# A Two-Helix Grip on the Strand Surface of Cas2

## The surface and the two helices

The target is the CRISPR-associated endoribonuclease Cas2 from *Amycolatopsis panacis*. The binder covers a face built from neighboring strands, largely nonpolar in the middle and bordered by loops that carry prolines and charged residues. Structures and outcomes alike are computed by a predictive model here, and no assay has measured any of them, so whether any of these designs really binds is unknown.

Target sequence: MARHRSMMAYDIADPARLRRVCTLMEDHGERLQYSVFLCDLSLAERAELESLVTNVIDLTHASIIQIDLGPLRSAAPIRTLGKPRTLPDPNAKII

Starting binder, 83 residues: MFRERLERLEAEERELREEIAARATRPKTKLALEVFTEAFRYLLVAGEEYVEKGAPEEDIEFVIRVLQMVVQLLKDLRKEVEQ

Computed backbone of the complex, before any changes:
Amino acid sequence: MARHRSMMAYDIADPARLRRVCTLMEDHGERLQYSVFLCDLSLAERAELESLVTNVIDLTHASIIQIDLGPLRSAAPIRTLGKPRTLPDPNAKII
Amino acid sequence: MFRERLERLEAEERELREEIAARATRPKTKLALEVFTEAFRYLLVAGEEYVEKGAPEEDIEFVIRVLQMVVQLLKDLRKEVEQ
């Protein structure tokens, strides 16, 4: 099962929930900035991580940006067909 | 109008990338630069495709907002290397 590299960024207005999400994410990837993580995940691992994060956040008051950067290891050019995860509110606020 | 906004973002990202690349010394800073520029390039291609094919304006605005977020991540990274 192939692993993909993803950049995951979280904009969560509630400081306590933001802290909990960031703590959770440190077990699943490398922190690049305060709420931005680099994760190398299979589809199954990504689905599990998304479930864990969803249990912590309130999607009506938070934004999650997930950018699929493609296969972790590739002999071919990086594919450009991956899409960012669609957010519940495309104009999600920075609260 | 969207094409002009995408072109400005592309130019801004290029300037930031070149500045950071010239100054970055820490491995994590170099990794962050690589990740942020790859994410930007991928999103820029998606945004240009959306504009070309006449995607709904809210979808194009969303891609632009994410591109702007990545530019802000690069600005924060530039601040790190200036210290």
């Amino acid at each position: 099962m192939a692993r993909h590299r993803s950049m995951m960024a979280y904009d969560i207005a509630d400081p306590a929930r933001l802290r909990r999400v960031c703590t959770l994410m440190e077990d699943h990837g490398e922190r690049l900035q305060y709420s931005v993580f680099l994760c190398d995940l299979s589809l199954a691992e990504r689905a599990e991580l998304e479930s864990l994060v969803t249990n912590v956040i309130d999607l009506t008051h938070a934004s999650i940006i997930q950018i699929d950067l493609g296969p972790l290891r590739s002999a071919a050019p990086i594919r450009t067909l991956g899409k960012p995860r669609t957010l519940p509110d495309p104009n999600a606020k920075i609260i | 109008m969207f094409r002009e906004r995408l072109e400005r973002l592309e130019a801004e990202e290029r300037e930031l990338r070149e500045e950071i690349a010239a100054r970055a010394t820490r491995p994590k800073t170099k990794l962050a630069l690589e990740v942020f520029t790859e994410a930007f390039r991928y999103l820029l291609v998606a945004g240009e495709e959306y504009v070309e094919k006449g995607a709904p304006e809210e979808d194009i605005e969303f891609v632009i907002r994410v591109l702007q977020m990545v530019v802000q991540l690069l600005k924060d990274l530039r601040k790190e290397v200036e210290q």

Two of the binder's helices make the modelled contacts. On helix 2, Leu31, Val35 and Phe36 cover the target's Met7, Leu32 and Leu38, while Lys28 lies against the target's Glu30. On helix 3, Phe62, Val66 and Met69 cover the target's Ile65, and Leu73 reaches the target's Val36. This design is the first incumbent.

## Around Ile65, Leu32 and Glu30

The first variant changes methionine 69 to lysine, in the middle of helix 3. Taken alone, this change may well make the binder hold the target much less tightly than the incumbent does. Met69 rests on the target's Ala9 and Ile65, both nonpolar. The lysine variant gives no reliable pose, so its new contacts are unknown, but a charged side chain is probably a poor match for those neighbors. The incumbent stays.

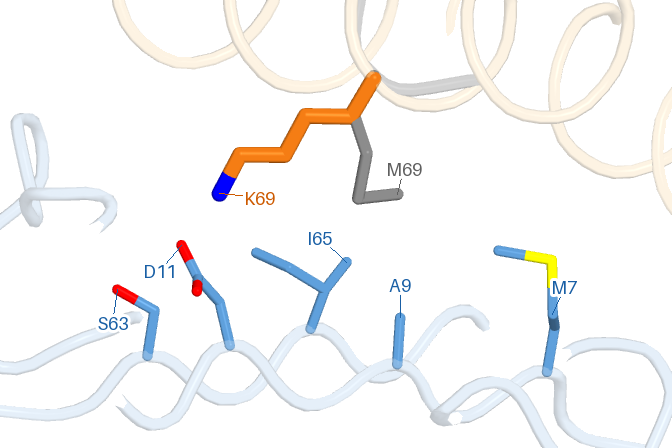
Methionine 69 to lysine, laid onto the earlier design's pose near target residues Ala9 and Ile65, with the old side chain gray, the new one orange and the target blue. Throughout, dashed lines are the polar contacts of just the one model drawn; only those that persist from model to model count as bonds in the text.

The next variant carries two changes, leucine 31 to isoleucine on helix 2 and leucine 73 to isoleucine on helix 3. Predicted affinity for this variant goes down. In the incumbent, Leu31 sits against the target's Leu32 and Leu38, and Leu73 touches the target's Val36 while its backbone hydrogen-bonds to the target's Gln33. Isoleucine is as nonpolar as leucine, so the difference may lie in its shape. No dependable pose emerges, and the two changes cannot be told apart. The incumbent is kept.

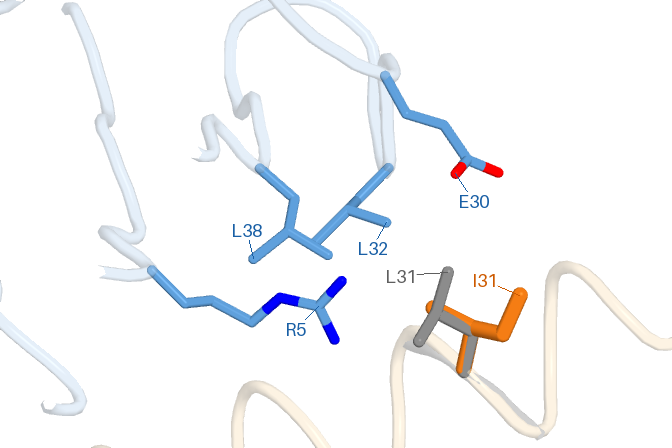
Leucine 31 to isoleucine, laid onto the earlier design's pose beside target residues Glu30, Leu32 and Leu38.

Another pair follows: lysine 28 to alanine, near the start of helix 2, and aspartate 76 to glutamate, late in helix 3. The binder with both changes should bind the target less avidly than the incumbent. Lys28 lies against the target's Glu30, and alanine removes the positive charge that suits this acidic neighbor, a likely part of the loss. Asp76 makes only slight contact with the target's Gln33. The variant's pose is uncertain, and the shares of the two changes remain unknown. The incumbent does not change.

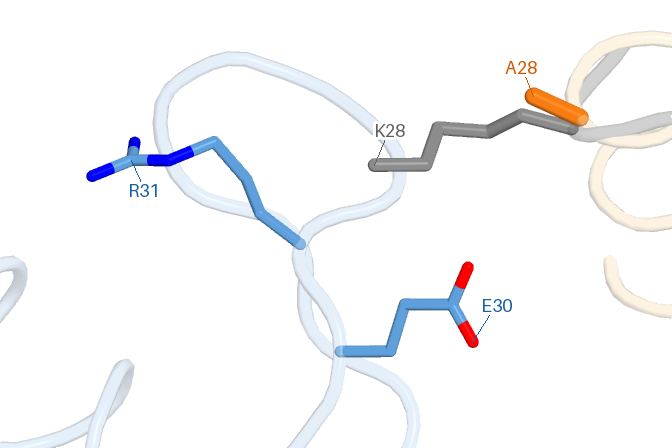
Lysine 28 to alanine, laid onto the earlier design's pose near target residues Glu30 and Arg31.

## The Gln33 corner and the Asp68 loop

This variant changes tyrosine 42 to glutamine, on helix 2, and aspartate 76 to asparagine, on helix 3. It looks like a better binder than the incumbent, by prediction, and takes its place. Tyr42 only grazes the target's Thr80, whereas Gln42 lightly touches the target's Asp68 and Leu69. Asn76 now rests on the target's Gln33 and hydrogen-bonds to it, and the binder's Leu73 also settles against Gln33. The added polar pairing plausibly helps, but the gain belongs to the pair, since neither change is tested separately.

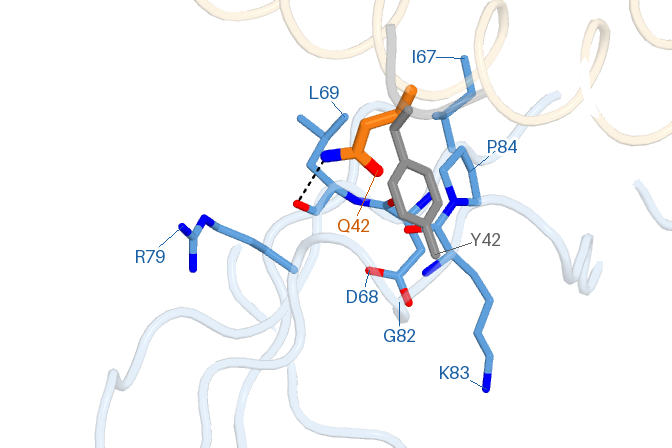
Tyrosine 42 to glutamine, near target residues Ile67, Asp68 and Leu69.

Lysine 28 is changed again, this time to glutamate. For binding to the target, lysine 28 to glutamate is predicted to be detrimental. Lys28 leans on the target's Glu30; Glu28 keeps no lasting contact with the target, and the modelled pose shifts. Two negative charges would repel each other here, which probably explains the loss. The incumbent, with Gln42 and Asn76, is retained.

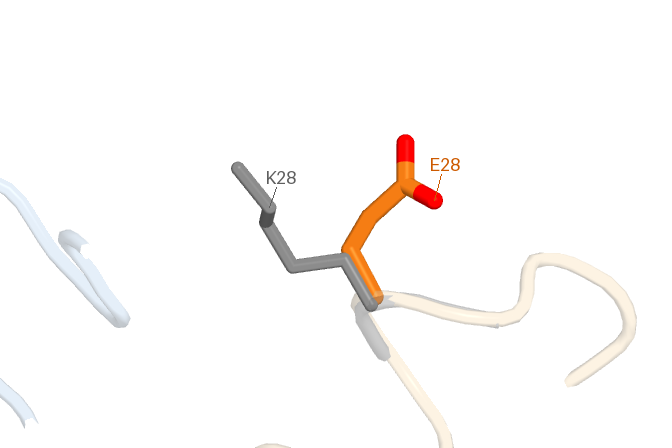
Lysine 28 to glutamate, with the old binder laid onto the new pose and no target residue close enough to be drawn.

On helix 3, aspartate 59 becomes threonine and leucine 73 becomes lysine. Judged by itself, this variant may well bind the target much less tightly than the incumbent. Asp59 has no lasting target contact beforehand. Leu73 lies against the target's Met7, Gln33 and Val36, and its backbone hydrogen-bonds to Gln33. A lysine charge beside Met7 and Val36 is a likely problem, though the threonine's share is untested and the pose is unreliable. The incumbent holds.

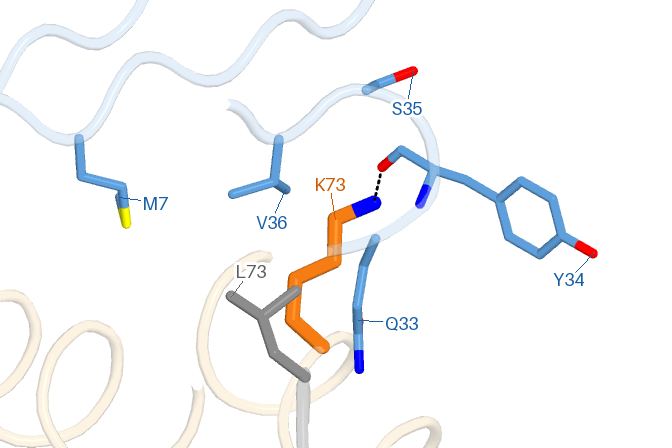
Leucine 73 to lysine, near target residues Met7, Gln33 and Val36.

Two more changes come together: alanine 32 to isoleucine on helix 2 and leucine 77 to methionine on helix 3. Predicted affinity for this variant drops sharply. Ala32 sits directly on the target's Leu32, where the larger isoleucine may not fit. Leu77 merely grazes the target's Gln33. With no trustworthy pose, the crowding is only an inference, and the changes cannot be separated. The incumbent remains.

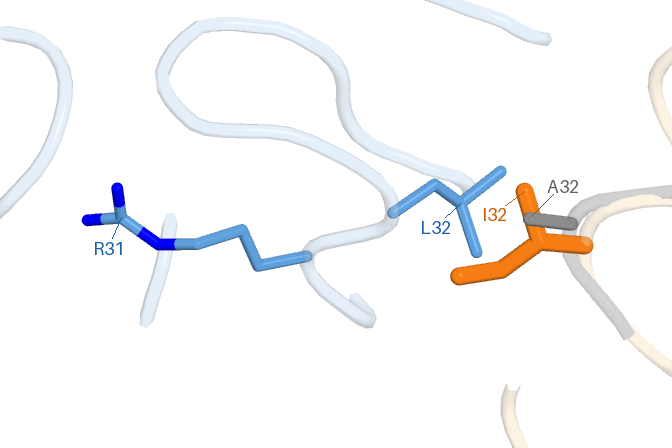
Alanine 32 to isoleucine, laid onto the earlier design's pose beside target residues Arg31 and Leu32.

## The Pro88 and Pro90 loop

Here leucine 43 on helix 2 becomes alanine, and methionine 69 on helix 3 becomes phenylalanine. The binder with both changes should bind the target more avidly than the incumbent, and it is carried forward. Leu43 lightly touches the target's Ile67; Ala43 lightly touches Ile78 instead. Met69 covers the target's Ala9 and Ile65, while Phe69 covers Ala9, Pro88 and Pro90. As the pose shifts, the binder's Glu38 meets the target's Leu69, Ala39 meets Met7 and Glu58 meets Arg85. An aromatic ring generally sits well against proline, which may contribute, but the pair shares the gain.

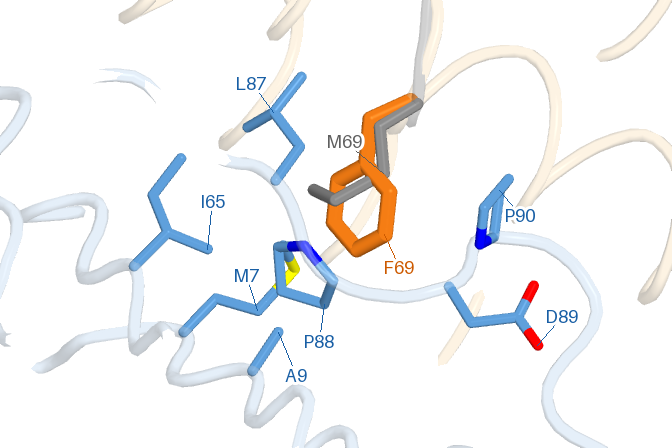
Methionine 69 to phenylalanine, with the old binder laid onto the new pose near target residues Ala9, Ile65, Pro88 and Pro90.

On helix 3, leucine 73 becomes methionine and asparagine 76 becomes serine. This variant looks like a much worse binder than the incumbent, by prediction. Met73 keeps the target's Met7 and Val36 and the backbone hydrogen bond to Gln33, but no longer rests on Gln33. Asn76 hydrogen-bonds to Gln33 and, through its side chain, to the backbone of the target's Pro90; Ser76 only grazes Gln33, probably because it is shorter. The pose moves, and the binder's Glu58 loses its salt bridge with the target's Arg85. The changes are not separated, and the incumbent stays.

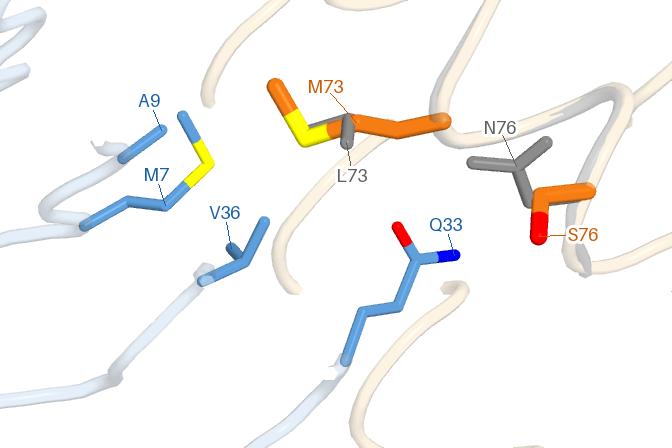
Leucine 73 to methionine with asparagine 76 to serine, the old binder laid onto the new pose, near target residues Met7, Gln33 and Val36.

## The helix 2 edge and the strand center

A single change turns glutamine 42 into leucine. For binding to the target, glutamine 42 to leucine is predicted to be strongly detrimental. Gln42 lightly touches the target's Ile67, Asp68, Leu69 and Pro77. Leucine cannot hydrogen-bond through its side chain, a likely drawback beside Asp68, yet such light contacts do not fully explain so large a loss. The pose is unresolved, and Gln42 stays in the incumbent.

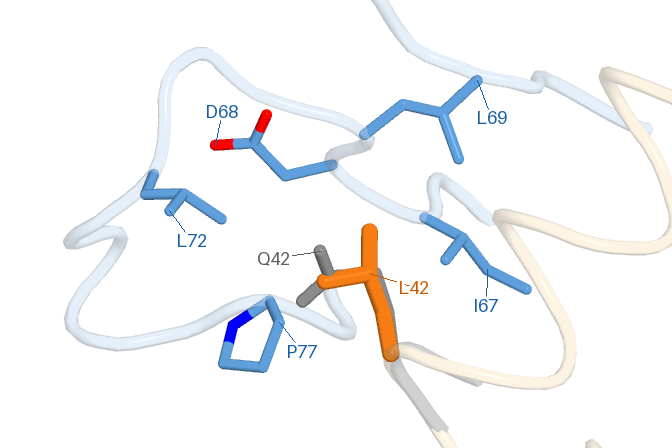
Glutamine 42 to leucine, laid onto the earlier design's pose near target residues Ile67, Asp68, Leu69 and Pro77.

The next pair is alanine 39 to serine on helix 2 and leucine 73 to phenylalanine on helix 3. On its own merits, this variant may well bind the target far less tightly than the incumbent. Ala39 lies on the target's Met7 and Ile67, and Leu73 on Met7, Gln33 and Val36. Phenylalanine is bulkier than leucine and may crowd this site, but the model offers no firm pose, and serine's part is unknown. The incumbent is unchanged.

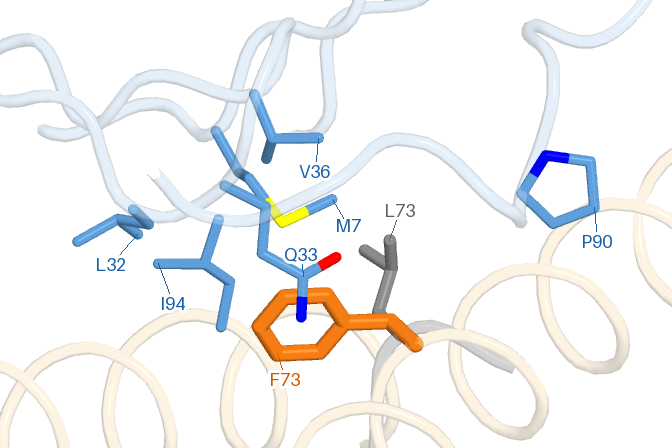
Leucine 73 to phenylalanine, laid onto the earlier design's pose near target residues Met7, Gln33 and Val36.

Both changes in this variant are on helix 3: phenylalanine 69 to leucine and leucine 73 to valine. Predicted affinity goes down steeply. Phe69 covers the target's Ala9, Pro88 and Pro90, and Leu73 covers Met7, Gln33 and Val36. Both replacements are nonpolar but smaller, so lost coverage is a reasonable guess. The variant's own contacts are unclear, as is each change's share. The incumbent survives.

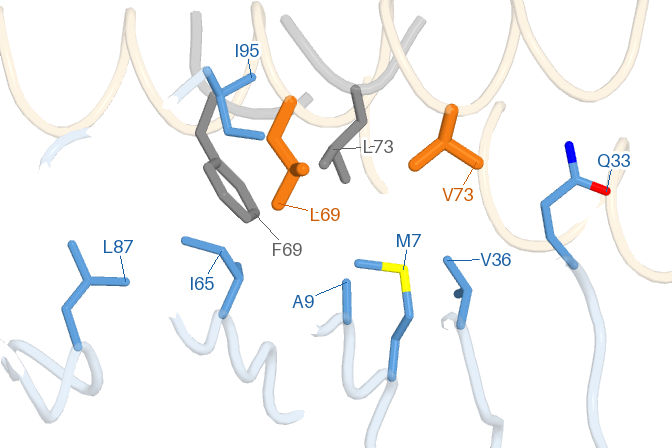
Phenylalanine 69 to leucine with leucine 73 to valine, near target residues Met7, Ala9, Gln33 and Val36.

Now leucine 31 on helix 2 becomes valine, and glutamine 72 on helix 3 becomes arginine. The binder with these changes should bind the target far less avidly than the incumbent. Leu31 touches the target's Glu30, Leu32 and Leu38; Gln72 rests on Pro90. Valine is smaller and probably covers less of the two leucines. Arginine's effect cannot be isolated, and no settled pose is available. The incumbent is kept.

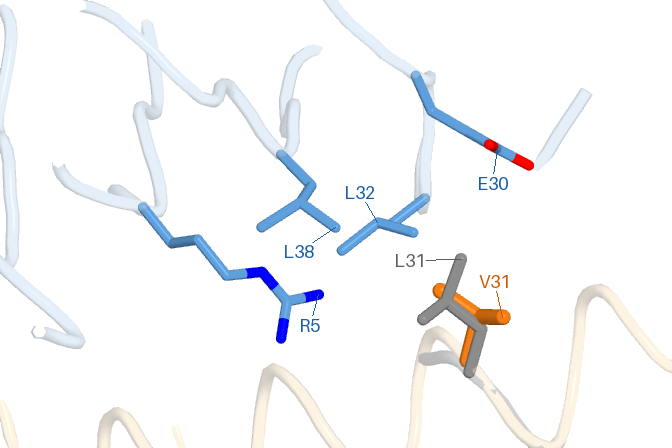
Leucine 31 to valine, laid onto the earlier design's pose near target residues Glu30, Leu32 and Leu38.

## From Arg85 to Leu69

On helix 3, arginine 65 becomes isoleucine and phenylalanine 69 becomes histidine. This variant looks like a worse binder than the incumbent, by prediction. Arg65 grazes the target's Arg85 and Leu87, while Ile65 of the binder holds no lasting contact. His69 meets the target's Ile65 but leaves Ala9, Pro88 and Pro90, perhaps because it is more polar than phenylalanine. The pose shifts, and Glu58 again loses its salt bridge with the target's Arg85. The incumbent stands, and the changes remain entangled.

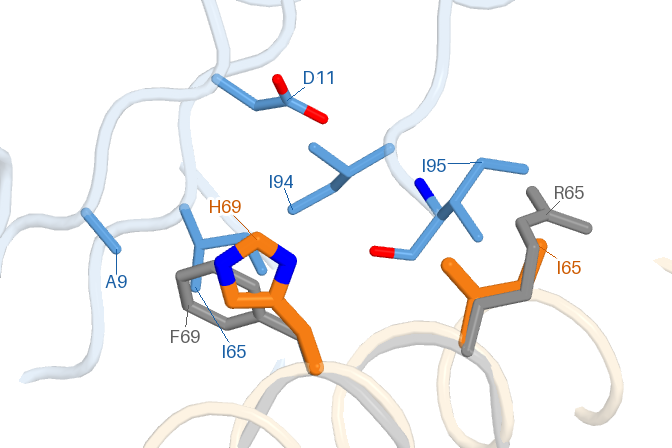
Phenylalanine 69 to histidine with arginine 65 to isoleucine, the old binder laid onto the new pose, near target residues Ala9 and Ile65.

Alanine 32 on helix 2 becomes tyrosine, together with phenylalanine 69 to threonine on helix 3. For binding to the target, this pair is predicted to be strongly detrimental. Ala32 sits on the target's Leu32, and Phe69 on Ala9, Pro88 and Pro90. Threonine is smaller, more polar and not aromatic, so it likely serves the proline loop poorly; tyrosine may add crowding. Without a reliable pose, neither effect can be confirmed. The incumbent continues.

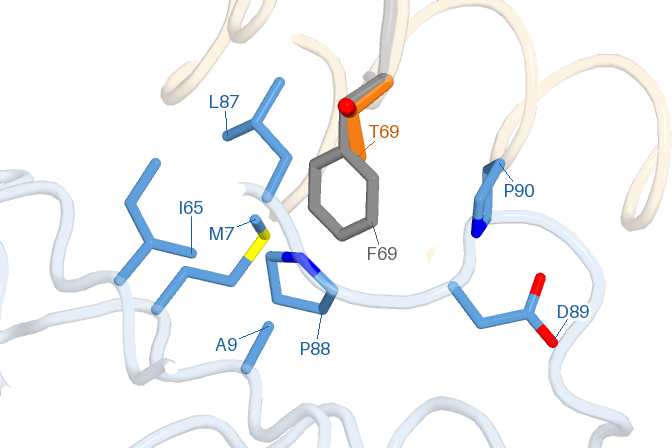
Phenylalanine 69 to threonine, laid onto the earlier design's pose near target residues Ala9, Pro88 and Pro90.

Helix 3 changes at two places: arginine 65 to methionine and phenylalanine 69 to valine. Taken by itself, this variant may well bind the target less tightly than the incumbent. Met65 and Val69 of the binder both rest on the target's Ile65, but the contacts with Ala9, Pro88 and Pro90 disappear. The smaller, nonaromatic valine probably cannot replace the ring there. The pose shifts, and the binder's Glu58 separates from the target's Arg85. The pair leaves the incumbent in place.

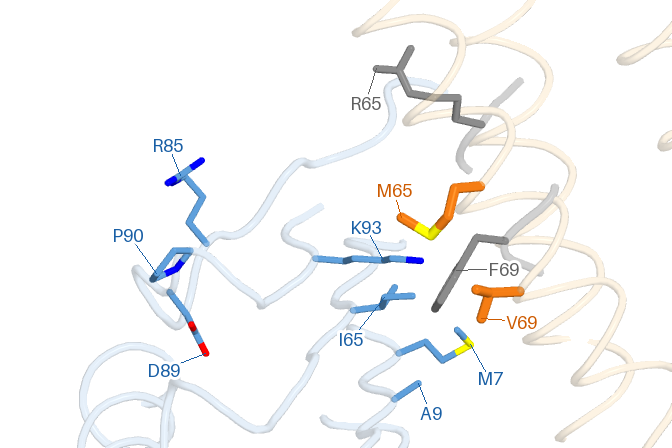
Phenylalanine 69 to valine with arginine 65 to methionine, near target residues Ala9, Ile65, Arg85 and Pro90.

A single change on helix 2 turns glutamate 38 into alanine. Predicted affinity for this variant goes up, and it becomes the incumbent. Glu38 rests on the target's Leu69, which Ala38 only grazes. Nearby, the binder's Arg41 now meets the target's Leu72, and the Gln42 side chain rests on Asp68 and hydrogen-bonds to its backbone. Leu31 gives up its contact with Glu30. Removing a charge from beside nonpolar Leu69 may be what helps.

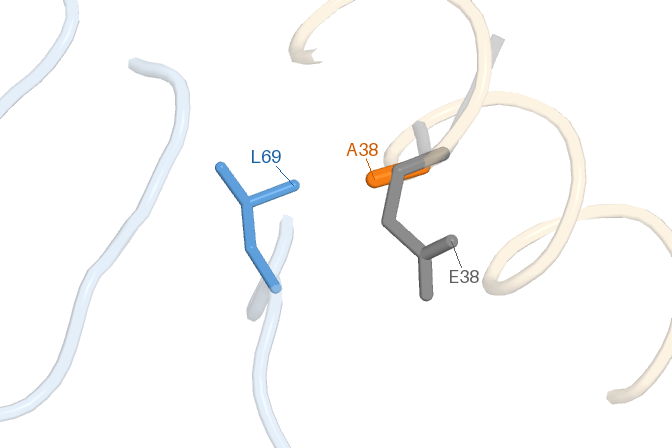
Glutamate 38 to alanine, beside target residue Leu69.

## The assembled interface

The last incumbent is the best design overall, and it is predicted to bind far better than the starting one. It differs by Ala38, Gln42, Ala43, Phe69 and Asn76.

Final binder: MFRERLERLEAEERELREEIAARATRPKTKLALEVFTAAFRQALVAGEEYVEKGAPEEDIEFVIRVLQFVVQLLKNLRKEVEQ

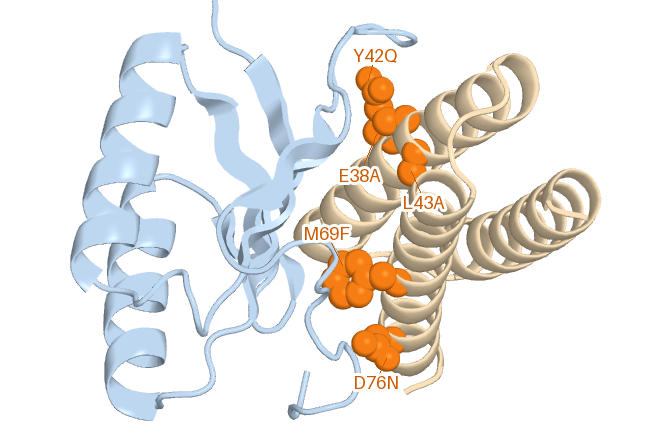
The whole final complex, with the target pale blue, the binder pale orange and the side chains that differ from the start shown as orange spheres.

## What this surface asks of a binder

The predictions favor a nonpolar center with polar and charged contacts at its rim. Leu31, Val35, Phe36 and Leu73 cover the target's Met7, Leu32, Val36 and Leu38. Every replacement tried at 31 or 73 is predicted to weaken binding, even nonpolar ones, though always alongside another change. Leucine is therefore the safer choice at both. Small alanines at 32 and 39 also look worth keeping, with the same doubt.

Position 69 seems to want a large aromatic side chain against the target's Ala9, Pro88 and Pro90. Lysine alone fares badly there in place of methionine, and leucine, histidine, threonine and valine all accompany losses after phenylalanine arrives.

At the rim, position 28 favors a positive charge facing the target's Glu30, and glutamate is best avoided. Position 42 favors glutamine near Asp68 over leucine, and position 38 favors alanine over glutamate. Asparagine at 76 suits Gln33 and the Pro90 backbone, although it is tested only in pairs. Glu58, facing Arg85, is never changed itself, but its salt bridge is absent from several weaker variants, so it merits preserving.